# Reading a nanobody interface, edit by edit

The surface this nanobody covers combines a proline-rich loop, an exposed strand, one side of a helix and a second, largely nonpolar loop. It belongs to a bacterial protein annotated as containing a putative restriction endonuclease domain. All structures and outcomes here come from prediction, not from measurement.

Target sequence: MGEGPGYWPAAPDLVVEVMSPSDRLTPVAKKVRDWLEAGTRIVIVVNSRRRNVTVHKPDEEPTIPTEEDTLDGGDVVPGWEMPVKNIFN

Starting nanobody: QVQLQESGGGLVQAGGSLRLSCAASGIAISINDMAWYRQTPGKQRERIAIIYSSGRIDYVDSVKGRFTISRDDAKNTMYLQMNSLIPEDTAVYYCNLIHSTPKRMLIFWGRGTQVTVSS

Backbone model:
Amino acid sequence: MGEGPGYWPAAPDLVVEVMSPSDRLTPVAKKVRDWLEAGTRIVIVVNSRRRNVTVHKPDEEPTIPTEEDTLDGGDVVPGWEMPVKNIFN
Amino acid sequence: QVQLQESGGGLVQAGGSLRLSCAASGIAISINDMAWYRQTPGKQRERIAIIYSSGRIDYVDSVKGRFTISRDDAKNTMYLQMNSLIPEDTAVYYCNLIHSTPKRMLIFWGRGTQVTVSS
């Protein structure tokens, strides 16, 4: 499988990117920007070391829920929910 | 290029049947989770059936016993057989594909197909 928007000519509607502890120096901001520019409506970045996530949407400041919070898909993926701590178990 | 294209919608009398298809290109359906959602005007989409890559299938209660999800890996196509249709089943039906690896999850939608059930 390829990576990033160049591999997927039709952008996915939602992306979850998982950072491994060995990938924590990866330039995540560029990946997020590339997905959003390609038309992706939500990009969720999972930080395994910190056990939290960062949620990116077009033209909005990112939000950083913690392990006690629950992600949801909003209008993009209605009814989709994911407790942050379940991602890490 | 990943694309999902729904077909098989249309007008049908209450009590009738339809079979929806979702043809996928650019990605193999056999290794991904796929689902059918539906949406009526003014409401959020709801997932009504899902077939996991493992082959496990789940339905919401409102369609159990009437709808059957399946897939044909050789044709790279998912189906929804809808029997005993009622006017409340009228909606736009959407194909959904979830591609997951340990590193990444990607969610794709089809463009939808209209199903209208007349009384």

Numbering runs sequentially along each chain, without an antibody scheme. At the start, the binder's CDR3 loop pairs backbone to backbone with the target strand from Asp13 to Val18, while CDR1 lies near target Trp8. Every edit is made in the binder, and each design is compared with the template, the best design so far.

## Design 1

What follows from Tyr52 to Thr, His99 to Asn, Lys103 to Arg and Met105 to Leu? Tyr52 has no steady contact. His99 touches target Trp8, Lys103 bonds to Val18's backbone, and Met105 packs against Val16 and Trp80.

Result: Computed binding holds level, and the template stays. Arg103 adds a salt bridge to target Asp23, while the Trp8 and Trp80 contacts disappear. Gains and losses may cancel.

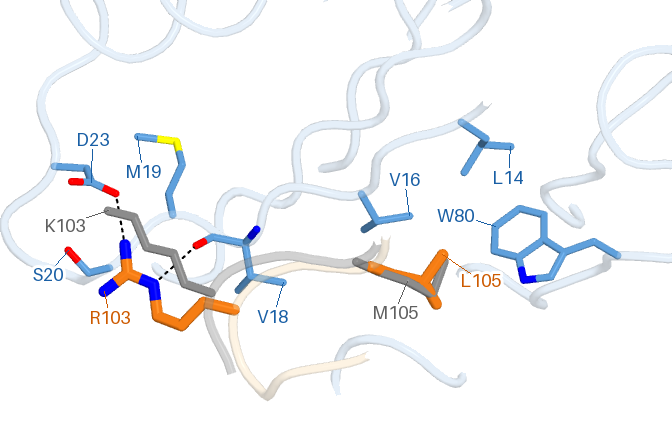
Lys103 to Arg and Met105 to Leu near target Val16, Val18, Asp23 and Trp80, with old side chains gray, new ones orange and target residues blue. The close-ups each come from a single predicted structure, whose polar contacts are dashed; the text follows the consensus of the predictions, so the two can differ.

## Design 2

Phe108, in CDR3, rests on target Pro12. What does Phe108 to Trp do?

Result: The design comes out ahead in the prediction and becomes the template. Trp108 keeps Pro12 and also reaches target Trp8 and Ala11, so its larger ring probably covers more of this nonpolar loop.

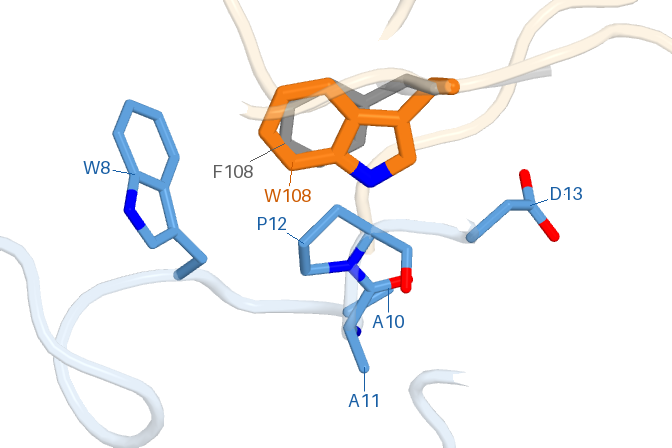
Phe108 to Trp beside target Trp8, Ala11 and Pro12.

## Design 3

How do His99 to Gln, Lys103 to Leu, Ile107 to His and Trp108 to Tyr fare together? His99 contacts target Glu3 and Trp8, Lys103 pairs with Val18, Ile107 with Asp13 and Leu14, and Trp108 covers the Trp8 loop.

Result: Computed binding goes down sharply, with no reliable placement of the binder. Lost nonpolar packing is plausible, but no single edit can be blamed.

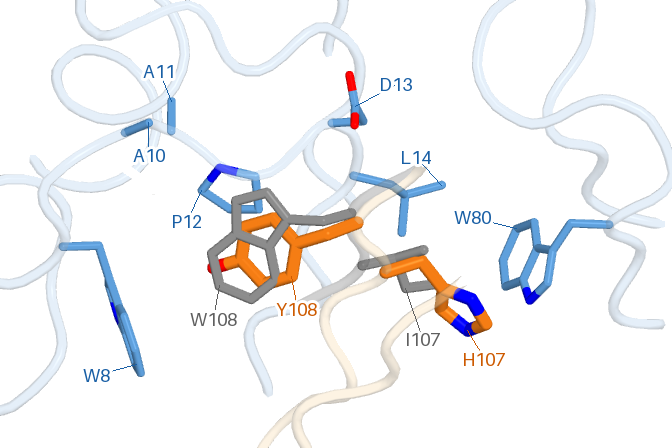
Ile107 to His and Trp108 to Tyr, laid onto the earlier pose near target Trp8, Pro12 and Leu14.

## Design 4

Binder Arg104 forms a salt bridge with target Glu17, close to the positively charged Lys31. What about Arg104 to Phe?

Result: This edit is predicted to impair binding severely, and the pose becomes uncertain. A phenyl ring cannot donate a conventional hydrogen bond, so it probably leaves Glu17's carboxylate without a polar partner.

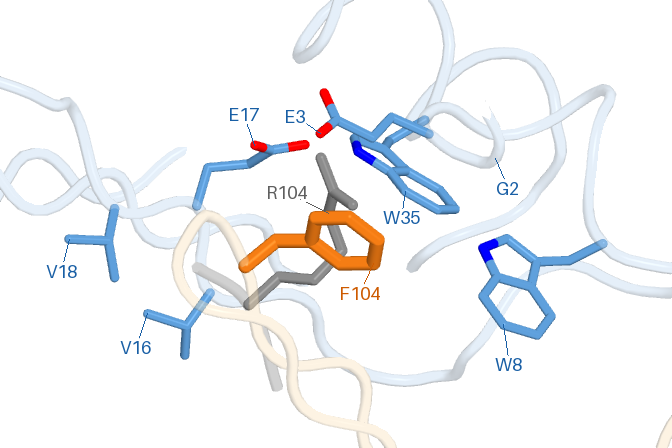
Arg104 to Phe near target Glu3, Glu17 and Trp35.

## Design 5

What happens with Arg56 to Ser, His99 to Asn, Met105 to Leu and Trp108 to Phe? Arg56, in CDR2, has no lasting contact. His99 meets target Glu3 and Trp8, Met105 meets Val16, and Trp108 spans Trp8, Ala11 and Pro12.

Result: The design comes out behind in the prediction. Leu105 keeps target Val16, but neither Asn99 nor Phe108 holds Trp8, which may explain the decline.

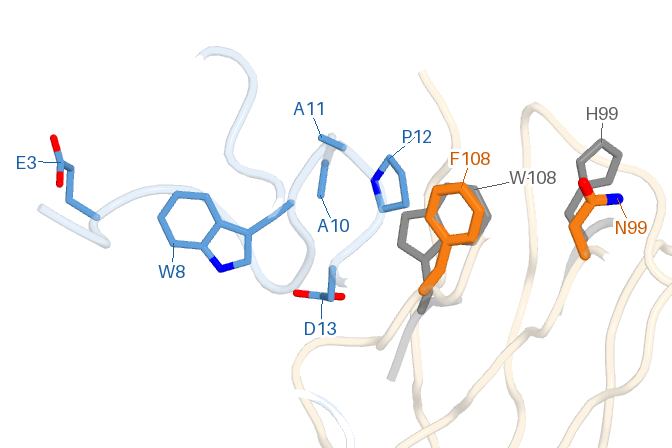
Trp108 to Phe and His99 to Asn near target Glu3, Trp8 and Pro12.

## Design 6

Suppose His99 to Asn and Trp108 to Phe, both at contacts with target Trp8, come with Asn32 to Ser and Ile98 to Thr, at positions without steady contacts. What then?

Result: Computed binding is about unchanged, and the template stays. Positions 99 and 108 again lose target Trp8, and binder Arg104 gains Trp35, as it also does in Design 5. The contacts do not explain the different outcomes.

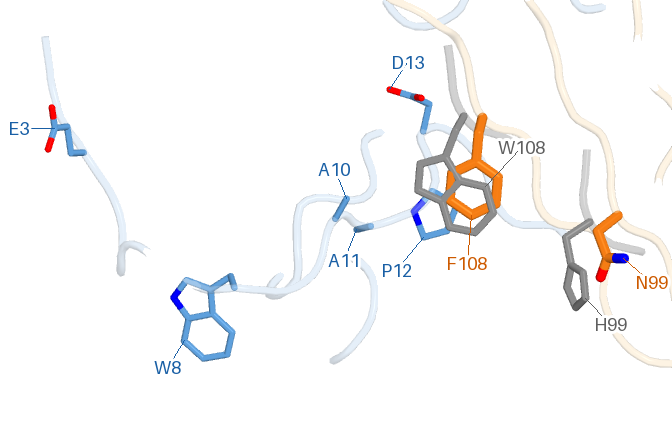
Trp108 to Phe and His99 to Asn beside target Trp8, Ala11 and Pro12.

## Design 7

Binder Leu106 sits among target Trp8, Pro12, Val15 and Trp35. What is the effect of Leu106 to Phe?

Result: The design falls far behind in the prediction and has no dependable pose. Both side chains are hydrophobic, so shape is the likely problem: a rigid ring may not fit this pocket.

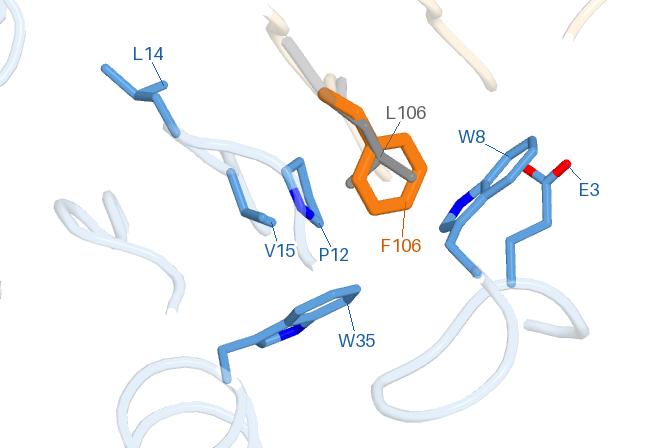
Leu106 to Phe among target Trp8, Pro12, Val15 and Trp35.

## Design 8

Where do His99 to Asn, Arg104 to Gln, Met105 to Leu and Trp108 to Phe lead? His99 and Trp108 share target Trp8, Arg104 pairs with Glu17, and Met105 lies against Val16.

Result: Computed binding goes down. Gln104 replaces the salt bridge to target Glu17 with a hydrogen bond, and the pose survives. Positions 99 and 108 also release Trp8, so the cost cannot be assigned to glutamine.

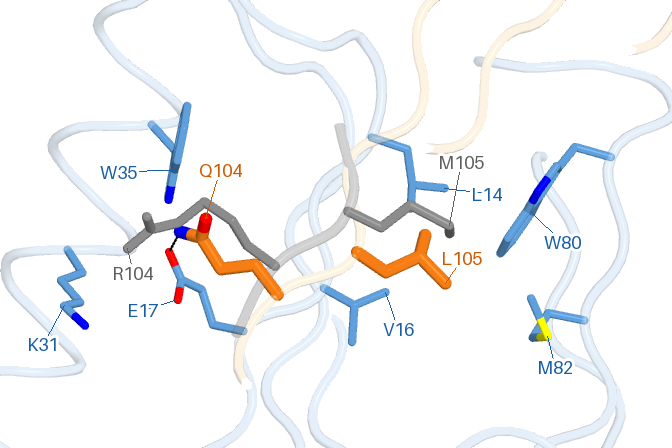
Arg104 to Gln and Met105 to Leu near target Val16, Glu17 and Lys31.

## Design 9

Binder Trp108 lies across target Trp8, Ala11 and Pro12. How does Trp108 to Glu compare?

Result: It is predicted to impair binding greatly, leaving no trustworthy pose. Glutamate probably sacrifices the ring's packing while placing a charge against a nonpolar surface.

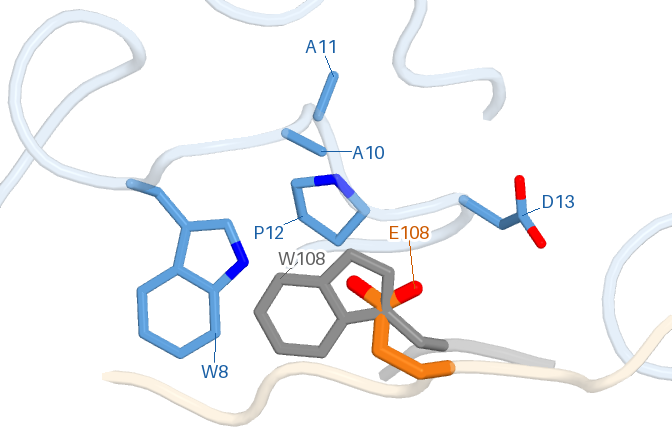
Trp108 to Glu beside target Trp8, Ala11 and Pro12.

## Design 10

Thr101, in CDR3, only grazes target Glu3. What does Thr101 to Arg change?

Result: The design ties with the template in the prediction and is not kept. Arg101 does form a salt bridge with target Glu3, but such a pair may gain little over being surrounded by water.

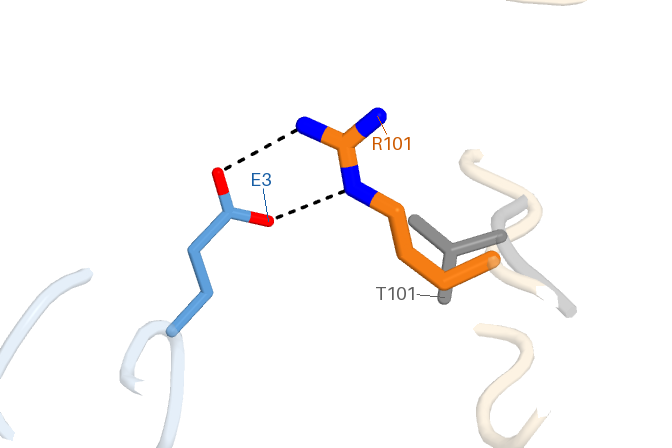
Thr101 to Arg next to target Glu3.

## Design 11

What comes of Ile27 to Met, Lys103 to Asp, Leu106 to Ile and Trp108 to Tyr? Ile27, Leu106 and Trp108 all touch target Trp8, and Lys103 bonds to Val18's backbone.

Result: Computed binding goes down steeply, and no convincing complex emerges. Three neighbours of target Trp8 change along with a charge reversal, so the causes cannot be separated.

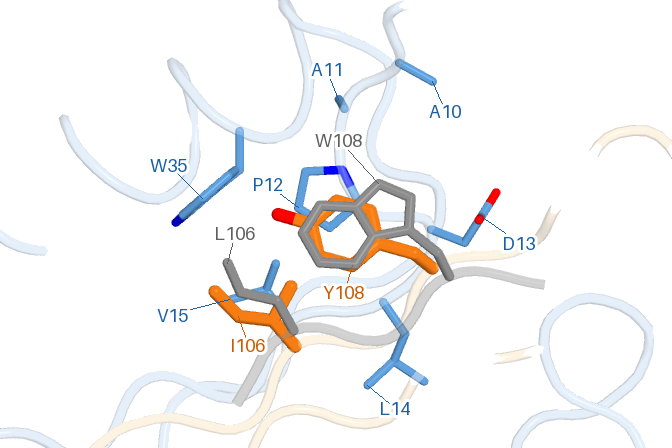
Leu106 to Ile and Trp108 to Tyr near target Pro12, Val15 and Trp35.

## Design 12

What about Leu106 to Val alone, in the pocket lined by target Trp8, Pro12, Val15 and Trp35?

Result: The design comes out far behind in the prediction, without a settled pose. Valine is shorter and branches nearer the backbone, so it may leave the pocket underfilled. Together with Design 7, this suggests a close fit to leucine.

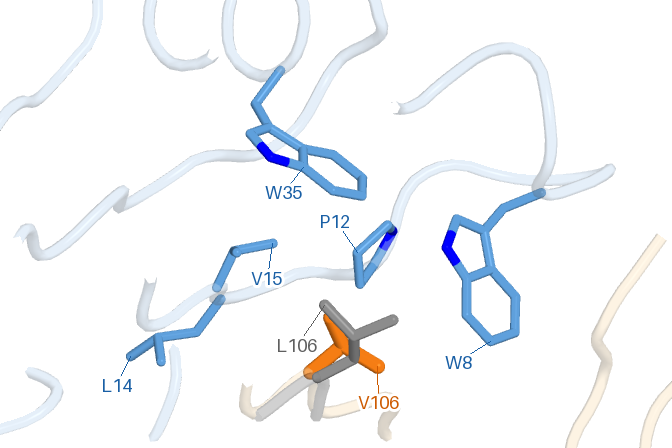
Leu106 to Val among target Trp8, Pro12, Val15 and Trp35.

## Design 13

How do Ile27 to Arg, Pro102 to Thr, Leu106 to Val and Ile107 to Lys combine? Ile27 touches target Trp8, Pro102 brushes Val18, Leu106 fills the pocket, and Ile107 packs against Leu14.

Result: The set is predicted to impair binding heavily, and the binder's position is unresolved. Val106 alone already does this, so little can be learned about the other edits.

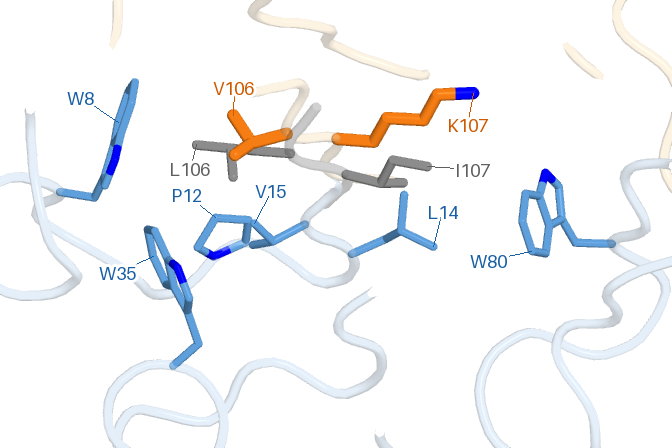
Leu106 to Val and Ile107 to Lys near target Leu14, Val15 and Trp35.

## Design 14

What do His99 to Thr, Pro102 to Lys, Lys103 to Glu and Leu106 to Ile produce? His99 contacts target Glu3 and Trp8, Pro102 and Lys103 lie by Val18, and Leu106 reaches Val15 and Trp35.

Result: Computed binding goes far down, with no credible pose. Isoleucine's early branch may suit the pocket poorly, though this edit is not isolated.

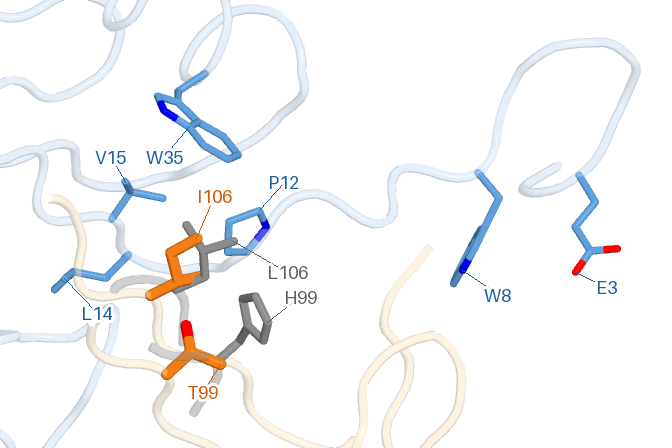
Leu106 to Ile and His99 to Thr near target Glu3, Trp8 and Trp35.

## Design 15

Gly26, in CDR1, makes only faint contact with target Pro9. What does Gly26 to Val do?

Result: Computed binding goes up markedly, and this becomes the template. Val26 packs against target Pro9, probably supplying nonpolar surface that glycine lacks. It may also stiffen CDR1.

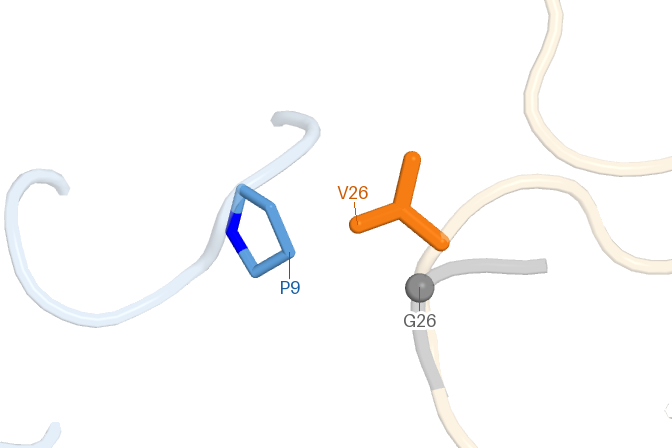
Gly26 to Val beside target Pro9.

## Design 16

What follows from Thr101 to Trp, Arg104 to Lys, Leu106 to Ile and Ile107 to Trp? Thr101 skims target Met1 and Glu3, Arg104 pairs with Glu17, Leu106 occupies the pocket, and Ile107 lies on Leu14.

Result: The design lands far behind in the prediction, and its pose shifts. Trp107 now contacts the pocket residues, while Trp101, Lys104 and Ile106 move to the target loop around Val77. The strand pairing appears to slip, abandoning the Glu17 salt bridge.

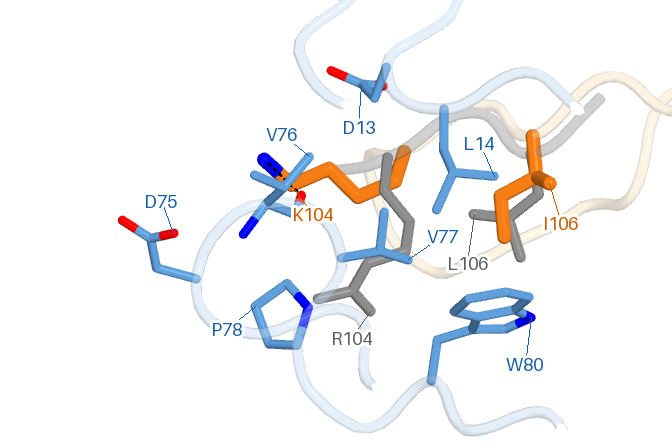
Arg104 to Lys and Leu106 to Ile, with the old binder laid onto the new pose near target Leu14, Val77 and Trp80.

## Design 17

How do Ile31 to Thr, His99 to Asn, Arg104 to Gln and Ile107 to Tyr fare? Ile31 has no steady contact. His99 touches target Trp8, Arg104 pairs with Glu17 near Lys31, and Ile107 rests on Leu14.

Result: The combination is predicted to improve binding and becomes the template. Asn99 retains target Trp8, and Tyr107 retains Leu14. Gln104 hydrogen-bonds to Glu17 and Glu3's backbone without bringing positive charge near Lys31. That may help, but Gln104 also appears in Design 8, and no edit earns the credit alone.

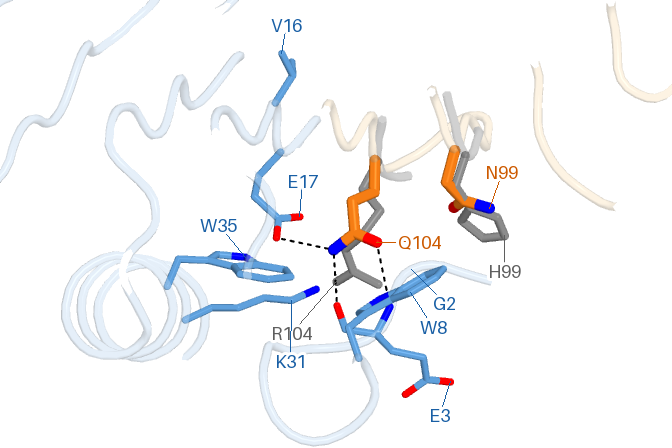
Arg104 to Gln and His99 to Asn near target Glu3, Trp8, Glu17 and Lys31.

## Design 18

Binder Trp108 covers target Trp8, Ala11 and Pro12, and now hydrogen-bonds to the backbone of Ala10 and Ala11. What does Trp108 to Phe do by itself?

Result: Computed binding goes down, so tryptophan stays. Phe108 loses target Trp8 and those hydrogen bonds, suggesting that both ring size and the indole NH contribute.

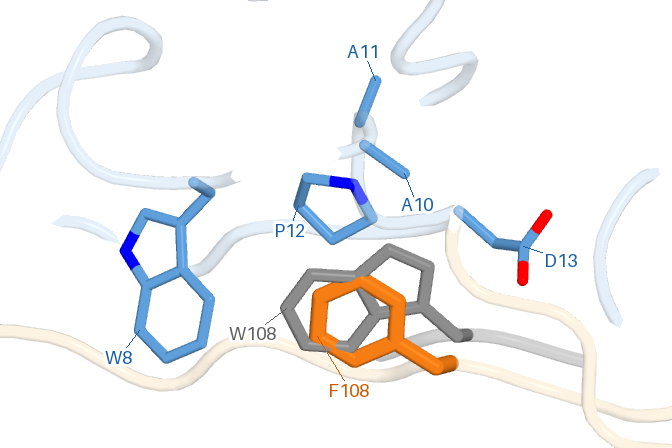
Trp108 to Phe beside target Trp8, Ala10, Ala11 and Pro12.

## Design 19

Binder Met105 packs against target Val16 and pairs with its backbone. What about Met105 to Leu alone?

Result: Predicted binding barely moves, and the template stays. Leu105 keeps both interactions, so either hydrophobic side chain appears to serve.

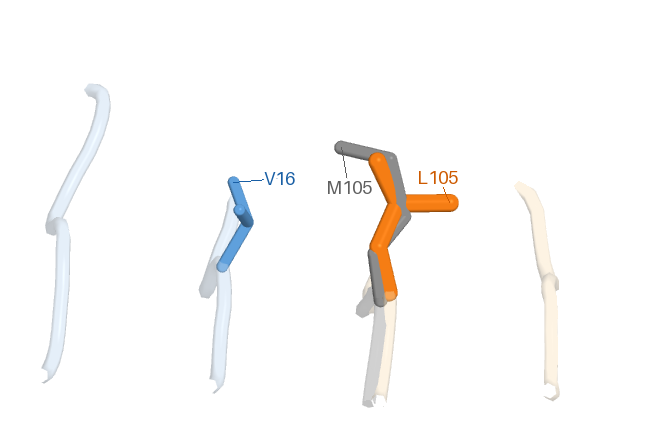
Met105 to Leu next to target Val16.

## What this target wants

Design 17 is the best overall, far ahead of the start in the prediction. It carries Gly26 to Val, Ile31 to Thr, His99 to Asn, Arg104 to Gln, Ile107 to Tyr and Phe108 to Trp.

Final nanobody: QVQLQESGGGLVQAGGSLRLSCAASVIAISTNDMAWYRQTPGKQRERIAIIYSSGRIDYVDSVKGRFTISRDDAKNTMYLQMNSLIPEDTAVYYCNLINSTPKQMLYWWGRGTQVTVSS

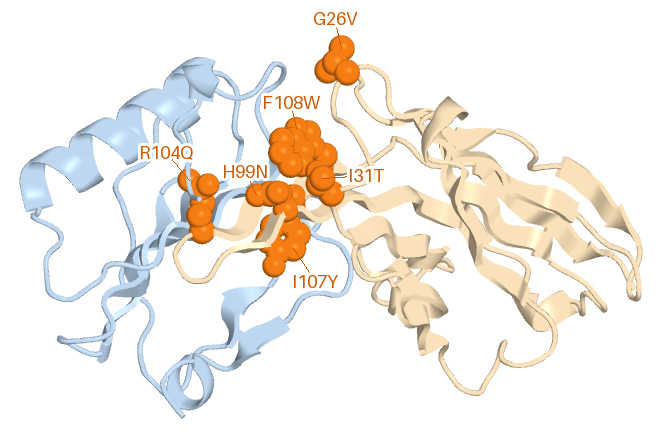
The whole final complex, with the target pale blue, the binder pale orange and side chains that differ from the start as orange spheres.

The predictions favor a CDR3 whose residues 103, 105 and 107 pair with the target strand from Asp13 to Val18. Binder position 106 favors leucine, in the pocket of target Trp8, Pro12, Val15 and Trp35. Position 108 favors tryptophan on the adjoining loop, and position 26 favors valine over glycine against target Pro9.

Binder position 104 appears to need a hydrogen-bond donor for target Glu17, though not necessarily a charged one. Position 105 accepts methionine or leucine, and 107 accepts isoleucine or tyrosine.

The predictions argue against phenylalanine or valine at 106, phenylalanine at 104 and glutamate at 108. Designs that add salt bridges from 101 or 103 show no clear computed gain.